How can a binder grip a protein surface where exposed strands, a greasy loop and a helical patch lie among charged side chains? Hydrophobic groups gain from being covered, but any charge or backbone group stripped of water needs a new partner. Our target, a YCII-related domain-containing protein from Pseudomonadota, poses this problem to a nanobody.

Target sequence: MKHYLLEGKHLVPFAELQNLLPEHHAYLQAGYDSGHFLFSGPQAPPDGGILVARAKNREELDALLASEPFVREGKMVFTRVTEFDAAQFQPSLSSWFSGLAE

Starting nanobody: QVQLAETGGGLVQPGGARTLSCAASESFKGSLLAGWYRQAPGKPRELVAEITRDGSIIYGDSLKGRFTISRDNAANTVNLQMNNLAPEDTALYYCNAIFRGRAVGEEYWGQGTQVTVSS

In silico complex, binder last:
Amino acid sequence: MKHYLLEGKHLVPFAELQNLLPEHHAYLQAGYDSGHFLFSGPQAPPDGGILVARAKNREELDALLASEPFVREGKMVFTRVTEFDAAQFQPSLSSWFSGLAE
Amino acid sequence: QVQLAETGGGLVQPGGARTLSCAASESFKGSLLAGWYRQAPGKPRELVAEITRDGSIIYGDSLKGRFTISRDNAANTVNLQMNNLAPEDTALYYCNAIFRGRAVGEEYWGQGTQVTVSS
Repeated sequence: MKHYLLEGKHLVPFAELQNLLPEHHAYLQAGYDSGHFLFSGPQAPPDGGILVARAKNREELDALLASEPFVREGKMVFTRVTEFDAAQFQPSLSSWFSGLAE
Repeated sequence: QVQLAETGGGLVQPGGARTLSCAASESFKGSLLAGWYRQAPGKPRELVAEITRDGSIIYGDSLKGRFTISRDNAANTVNLQMNNLAPEDTALYYCNAIFRGRAVGEEYWGQGTQVTVSS
């Protein structure tokens, strides 16, 4: 499993995202349930978002990101994809980053 | 590679007006988002204004209705009209644009153009 830091940018005002929020939240929850996503949240200022994810490779990651409701509808784009190695982290996150207890 | 070039900066008197222009090596009509940010000394960079592919406009919070953004597709520029300038508008103004990439958007920044409002 590879780890990714993802930065997204809204391409529309927030009002144009509102009707997709339930589907966006359901997408995120499905990613948490499957173990692909660790956390997500709005940036400050909130013109985009942050997502920390894991996937087998970049192809799997790209497929996951393309199905995100804001991305699918052309209302958000990911502008940065950083693969990283989680060298240090809180002990409570160990199973997610190491994958050893899966 | 997209290159962005800002013009129109310089010294201006309080109450004055100035138009900044950003030219790009690729068509802004194909951009996902294009706009202007600014950074005053000792302050974080802040959004001034952005224009979407569809022509919707997003303004930063601190403009007080004095700035207008437009896209000129014939000239291939994104322009910022600034009116009633004050010393607090003194900053380095950056052009920013996001173009479609393979899997993600590709973000580009210009080098910036200085606007200085004399006290």

Residues are numbered sequentially along each chain, not by an antibody scheme. Every structure and outcome here is a computed prediction, and no affinity has been measured.

At the start, the binder's CDR1 leucines L32 and L33 cover target L11, also reaching V77 and K9 respectively. Binder Y37 hydrogen-bonds to K9, and E50 forms a salt bridge with it. In CDR2, I58 rests against target V12 and P13. In CDR3, I98 meets target K9 and T79, V104 lies against F78, and G105 makes a backbone hydrogen bond with F78. All mutations are in the binder, and each trial is made from and compared with the best design so far, called the reference.

Problem 1. What happens with T52V+I58V+I98V, spanning CDR2 and CDR3?

Solution. Predicted binding is reduced, and no reliable complex emerges. T52 only grazes target L11 in the reference, whereas both isoleucines make steady contacts. Shortening them may loosen the fit against target V12, P13, K9 and T79, but the three effects cannot be separated.

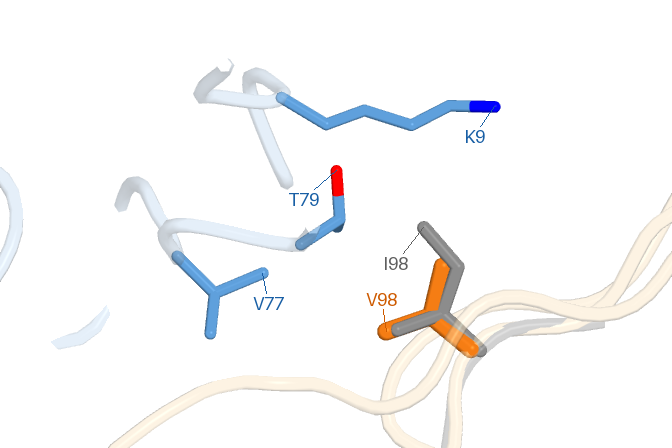
I98V near target K9, V77 and T79, with the old side chain gray, the new one orange and target residues blue. Here and below, any dashes link polar atoms that lie close in one sampled model; the text goes by what most predictions agree on, which may be fewer bonds.

Problem 2. How does L32Y+S56T+I58P, in CDR1 and CDR2, fare?

Solution. It reduces predicted binding and leaves the pose uncertain. Tyrosine may be too bulky for leucine's place against target L11 and V77, and proline may distort the backbone beside V12 and P13. S56 has no steady contact to lose.

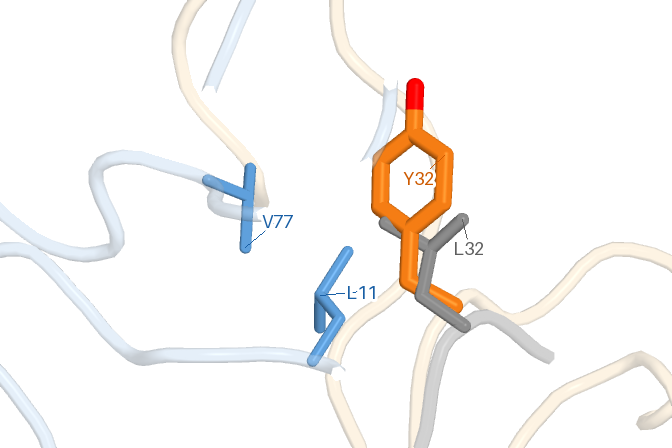
L32Y beside target L11 and V77.

Problem 3. What does G105P do in CDR3?

Solution. Predicted binding is reduced, with no dependable pose. Glycine's backbone bonds to that of target F78. Proline lacks an amide hydrogen and restricts backbone angles, so it probably cannot keep this pairing.

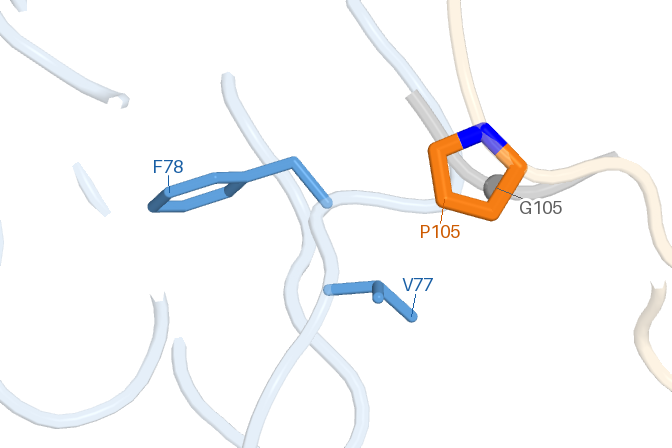
G105P beside target V77 and F78.

Problem 4. And I98H, also in CDR3?

Solution. This mutation reduces predicted binding, and the binder cannot be placed with confidence. Isoleucine lies against target K9 and T79, where a flat, polar imidazole may be a poor substitute for branched hydrocarbon.

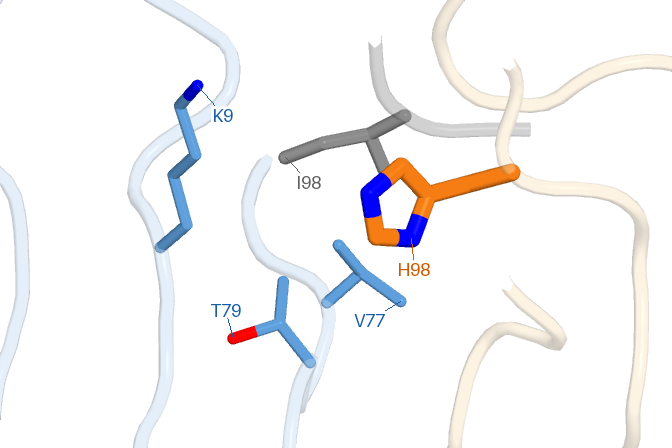
I98H near target K9, V77 and T79.

Problem 5. What follows from V104T in CDR3?

Solution. Predicted binding is greatly improved, and this becomes the reference. Threonine keeps valine's branched shape and its contact with target F78, while neighbouring binder A103 gains contact with D62 on a target helix. A hydroxyl may suit this partly polar setting better than a methyl, though the contacts hardly explain so large a gain.

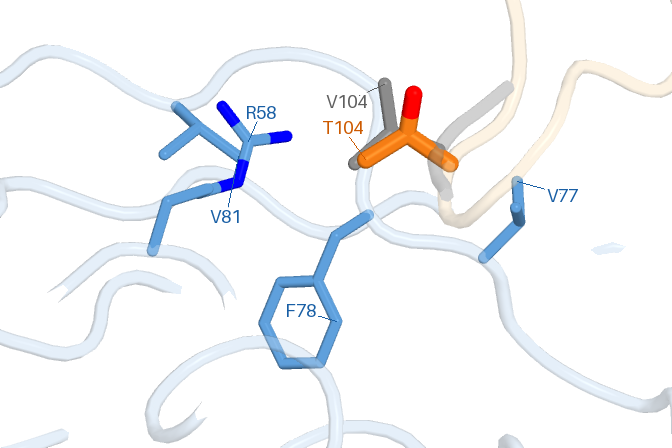
V104T among target R58, V77, F78 and V81.

Problem 6. What comes of I57T+I58R+A103Q, across CDR2 and CDR3?

Solution. Predicted binding is reduced. R58 of the binder trades isoleucine's hydrophobic contacts with target V12 and P13 for a salt bridge to D47, but approaches the like charge of K9. Binder L33 loses target L11. Q103 meets D62 as alanine does, and position 57 still has no steady partner. No single mutation can be blamed.

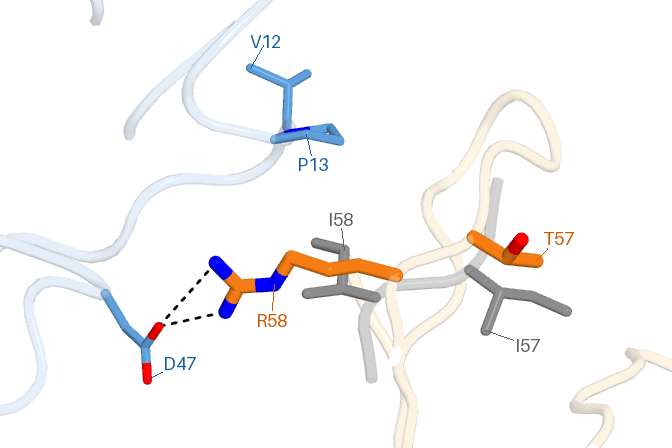
I58R and I57T, with target V12, P13 and D47.

Problem 7. Where does E50V+I58V+G105K, in the same loops, take us?

Solution. To sharply reduced predicted binding, without a trustworthy pose. Valine cannot replace E50's salt bridge to target K9, position 58 offers less surface to V12 and P13, and lysine may crowd the backbone pairing with F78. Any of these could contribute.

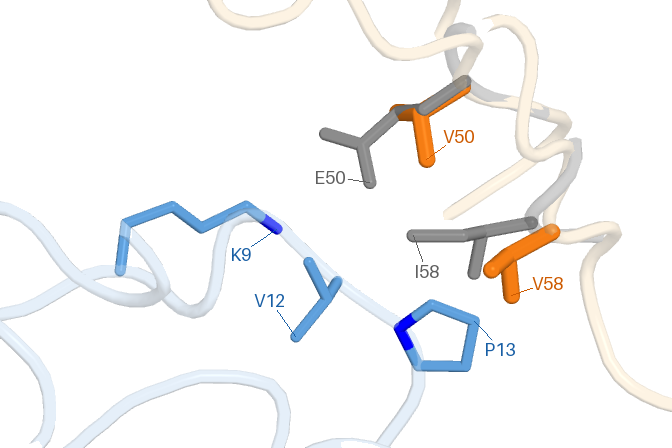
I58V and E50V with target K9, V12 and P13, the variant laid onto the earlier design's pose.

Problem 8. What about L32S+T52S+A103V, one mutation in each CDR?

Solution. Predicted binding is improved, and all three are carried forward. S32 still touches target L11, and S52 hydrogen-bonds to the L11 backbone where threonine only brushes the residue. V103 leaves D62 for the hydrophobic patch of target L65, A66 and V71 and makes a backbone bond with F78, while T104 loses its steady contact there. Binder S56 now meets P13 and hydrogen-bonds to E16, although binder D54 comes close to that same negative charge. The interface appears to resettle, so the credit belongs to the set.

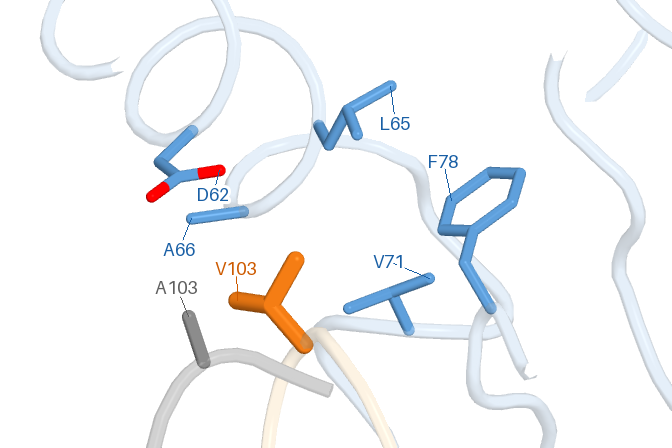
A103V with target D62, L65, A66, V71 and F78, the old binder laid onto the new pose.

Problem 9. How does E50S+I57V+G105I, in CDR2 and CDR3, compare?

Solution. Predicted binding is strongly reduced, and the pose is unresolved. I57 merely skims target P13, so the likelier causes are removing the charge that pairs with K9 and adding bulk at the backbone bond with F78.

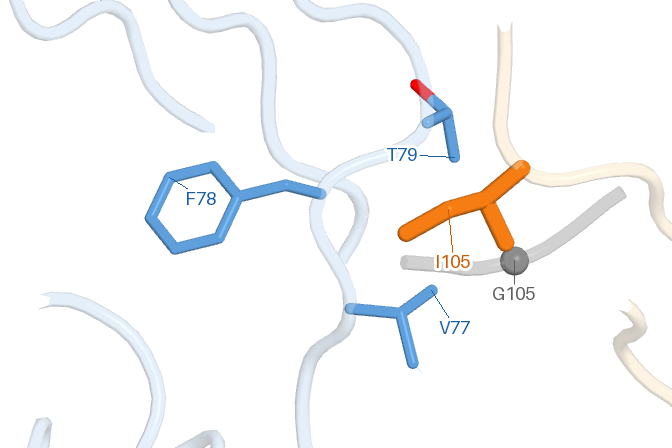
G105I beside target V77, F78 and T79.

Problem 10. What is the effect of R53E+I57T+F99Y in these loops?

Solution. The trio improves predicted binding and becomes the reference. Positions 53 and 99 have no steady target contact before or after, and 57 still only skims P13. Elsewhere, binder R100 gains target V77, while I58 loses V12 and I98 loses T79. These contacts do not explain the gain, which may come indirectly from loop shape or overall charge.

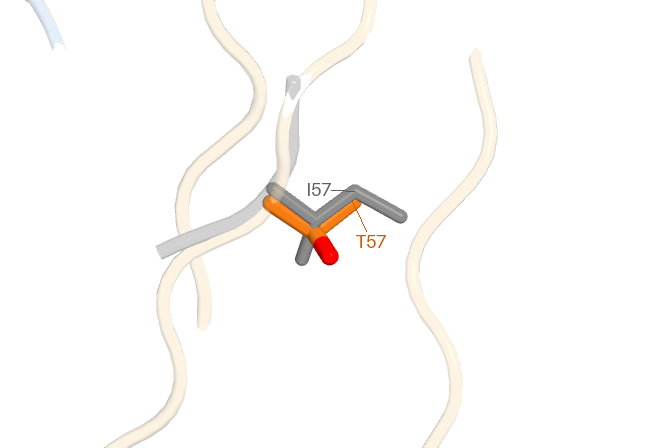
I57T, with no target residue close enough to be drawn.

Problem 11. What does D54G+I58R+R102G do in CDR2 and CDR3?

Solution. Predicted binding is essentially unchanged, so the reference stays. G54 removes the like charge near target E16, but binder S52 loses its bond to L11. Arginine at 58 gives up P13 and again sits between an attractive D47 and a repulsive K9. Position 102 swaps faint contacts with target D62, A63, A66 and V71 for a faint one with V77. Gains and losses may cancel.

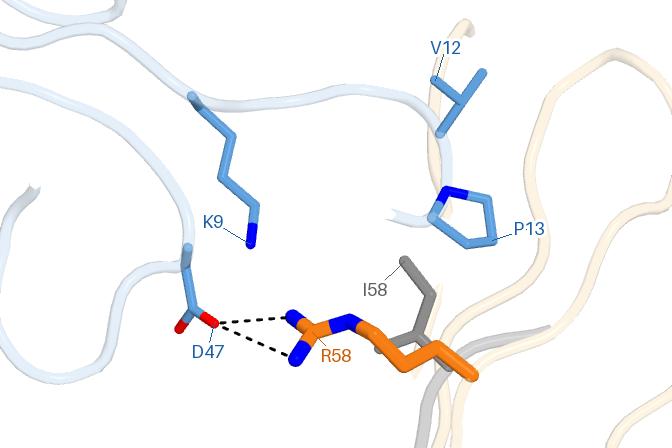
I58R among target K9, V12, P13 and D47.

Problem 12. How does L33K, in CDR1, turn out?

Solution. Predicted binding is reduced. Lysine keeps contact with target L11 and hydrogen-bonds to the H10 backbone, and binder I98 picks up L11 and T79. However, position 33 no longer lies against K9, and the salt bridge from binder E50 to K9 disappears. The added positive charge plausibly disturbs that pair, costing more than the new contacts repay.

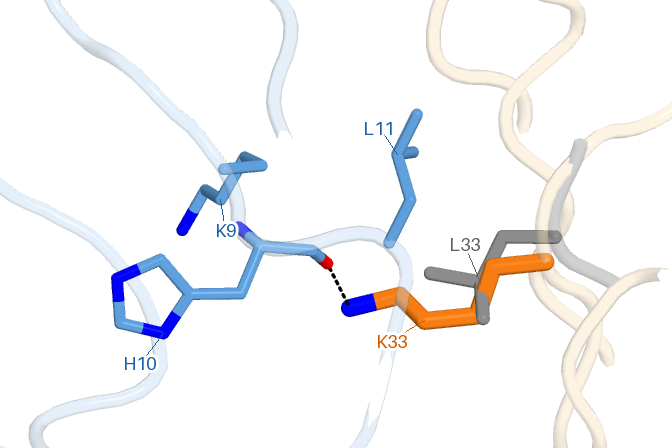
L33K beside target K9, H10 and L11.

Problem 13. What happens with S52N+S56V+R100P, across CDR2 and CDR3?

Solution. Predicted binding is heavily reduced. N52 keeps the bond to the target L11 backbone. V56 keeps P13 but has no hydroxyl for E16, and P100 loses arginine's contacts with L11 and V77. Binder I58 and I98 regain V12 and T79, and D54 is no longer near E16, yet these do not compensate. The losses at 56 and 100 are the likelier causes.

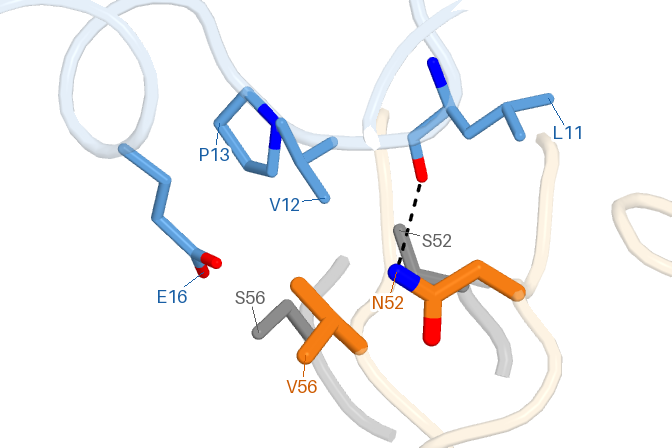
S52N and S56V with target L11, V12, P13 and E16.

Problem 14. What does I58R do alone in CDR2?

Solution. It leaves predicted binding about unchanged and is not kept. Contact with target P13 gives way to a salt bridge with D47, whose benefit is probably offset by the lost packing and the nearby K9. This suggests that the drop in trial 6 owes something to the other mutations or to the earlier reference.

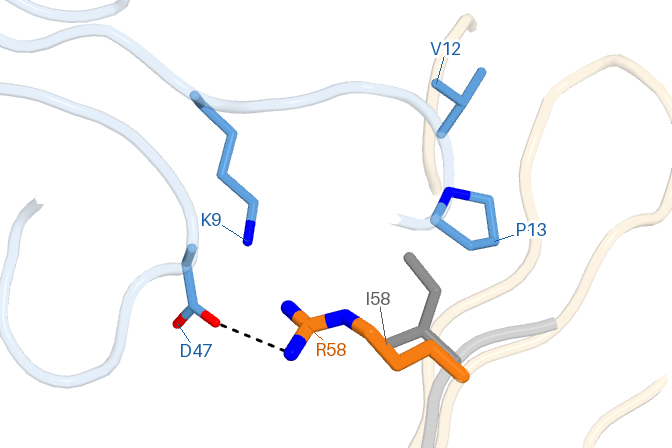
I58R near target K9, V12, P13 and D47.

Problem 15. And S52Y+V103I+G105A, in CDR2 and CDR3?

Solution. Predicted binding is much reduced, with no credible placement of the binder. All three enlarge residues that hydrogen-bond to target backbone, 52 at L11 and the others at F78. Crowding is a reasonable guess, though we cannot say where.

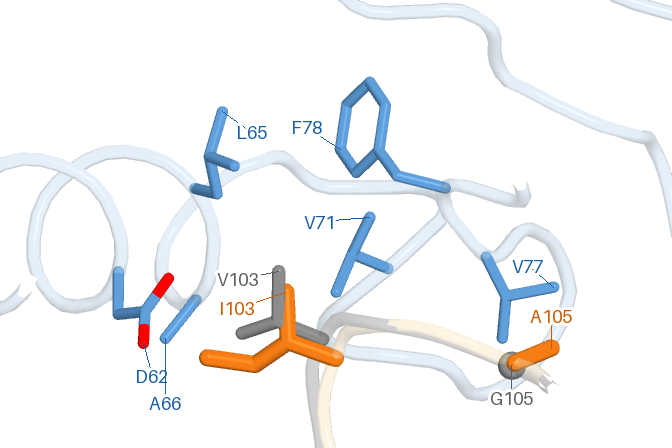
V103I and G105A with target D62, L65, A66, V71, V77 and F78.

Problem 16. What results from E50W+D54K+V103M in the same loops?

Solution. Again predicted binding is greatly reduced. W50 lies against target K9 and D47 but neutralizes neither, and K54 ends the repulsion with E16 without finding a partner. M103 keeps the F78 backbone bond and the L65 and A66 contacts, adding D62 and V71. Binder E107 takes over a salt bridge to K9 and R100 bonds to the G74 backbone, but L33 loses K9 and S52 loses its bond to L11. Disruption around K9 and L11 probably outweighs the additions.

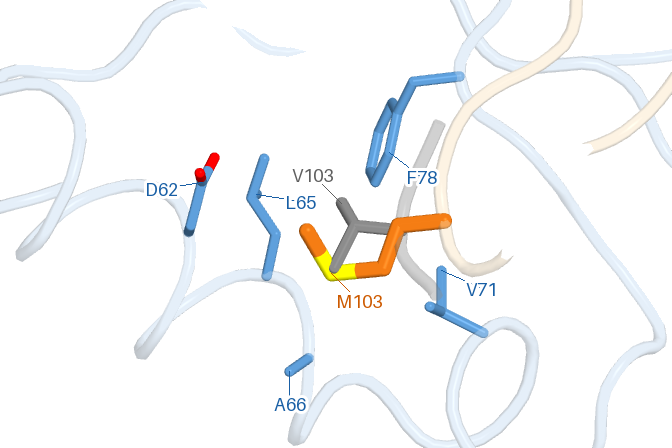
V103M among target D62, L65, A66, V71 and F78.

Problem 17. How does T57I+T104G+E107M, in CDR2 and CDR3, fare?

Solution. It reduces predicted binding severely, and no convincing pose remains. All three original residues touch the target only lightly: T57 at P13, T104 at R58, V77, F78 and V81, and E107 at T79. These contacts do not explain the drop, but glycine may loosen the segment that pairs with F78.

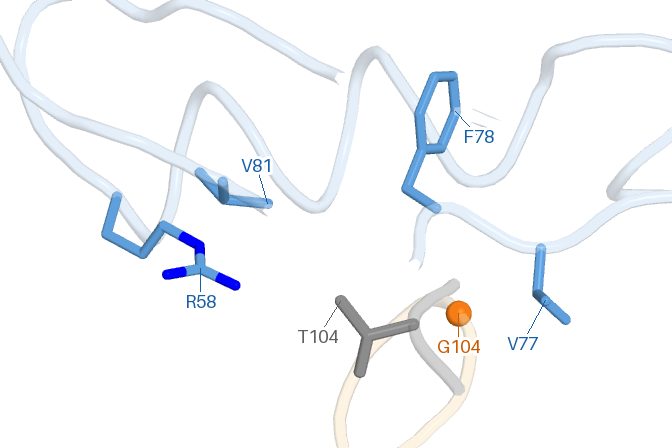
T104G near target R58, V77, F78 and V81.

The best design is the reference from trial 10, carrying L32S+T52S+R53E+I57T+F99Y+A103V+V104T. Its predicted binding is greatly improved over the start, and its modelled interface is confident.

Final nanobody: QVQLAETGGGLVQPGGARTLSCAASESFKGSSLAGWYRQAPGKPRELVAEISEDGSTIYGDSLKGRFTISRDNAANTVNLQMNNLAPEDTALYYCNAIYRGRVTGEEYWGQGTQVTVSS

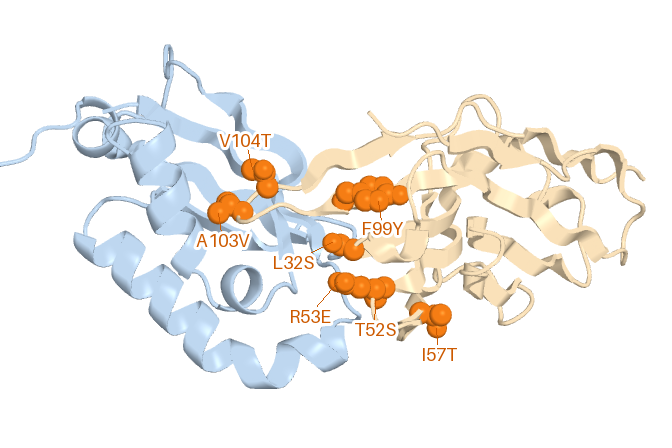
The whole final complex, with the target pale blue, the binder pale orange and side chains that differ from the start as orange spheres.

What, then, does this target want? The predictions favor surrounding target K9 with an acid at binder 50, a hydrogen-bonding Y37 and aliphatic side chains at 33 and 98. Along target L11 to E16, they favor small hydroxyl residues at 32, 52 and 56, with R100 lying across L11 and V77. Position 58 accepts isoleucine against P13 or, in the final design's setting, arginine toward D47.

At target F78, they favor backbone pairing through binder 103 and 105, with valine at 103 against L65 and A66, threonine at 104 and glycine at 105. Threonine at 104 is the only gain traced to a single mutation.

The predictions argue against lysine at 33, histidine at 98 and proline at 105. Every variant that replaces E50 or puts another side chain at 105 also loses predicted binding, though always alongside other mutations. Extra contacts appear to be a poor trade when they disturb the arrangement around target K9.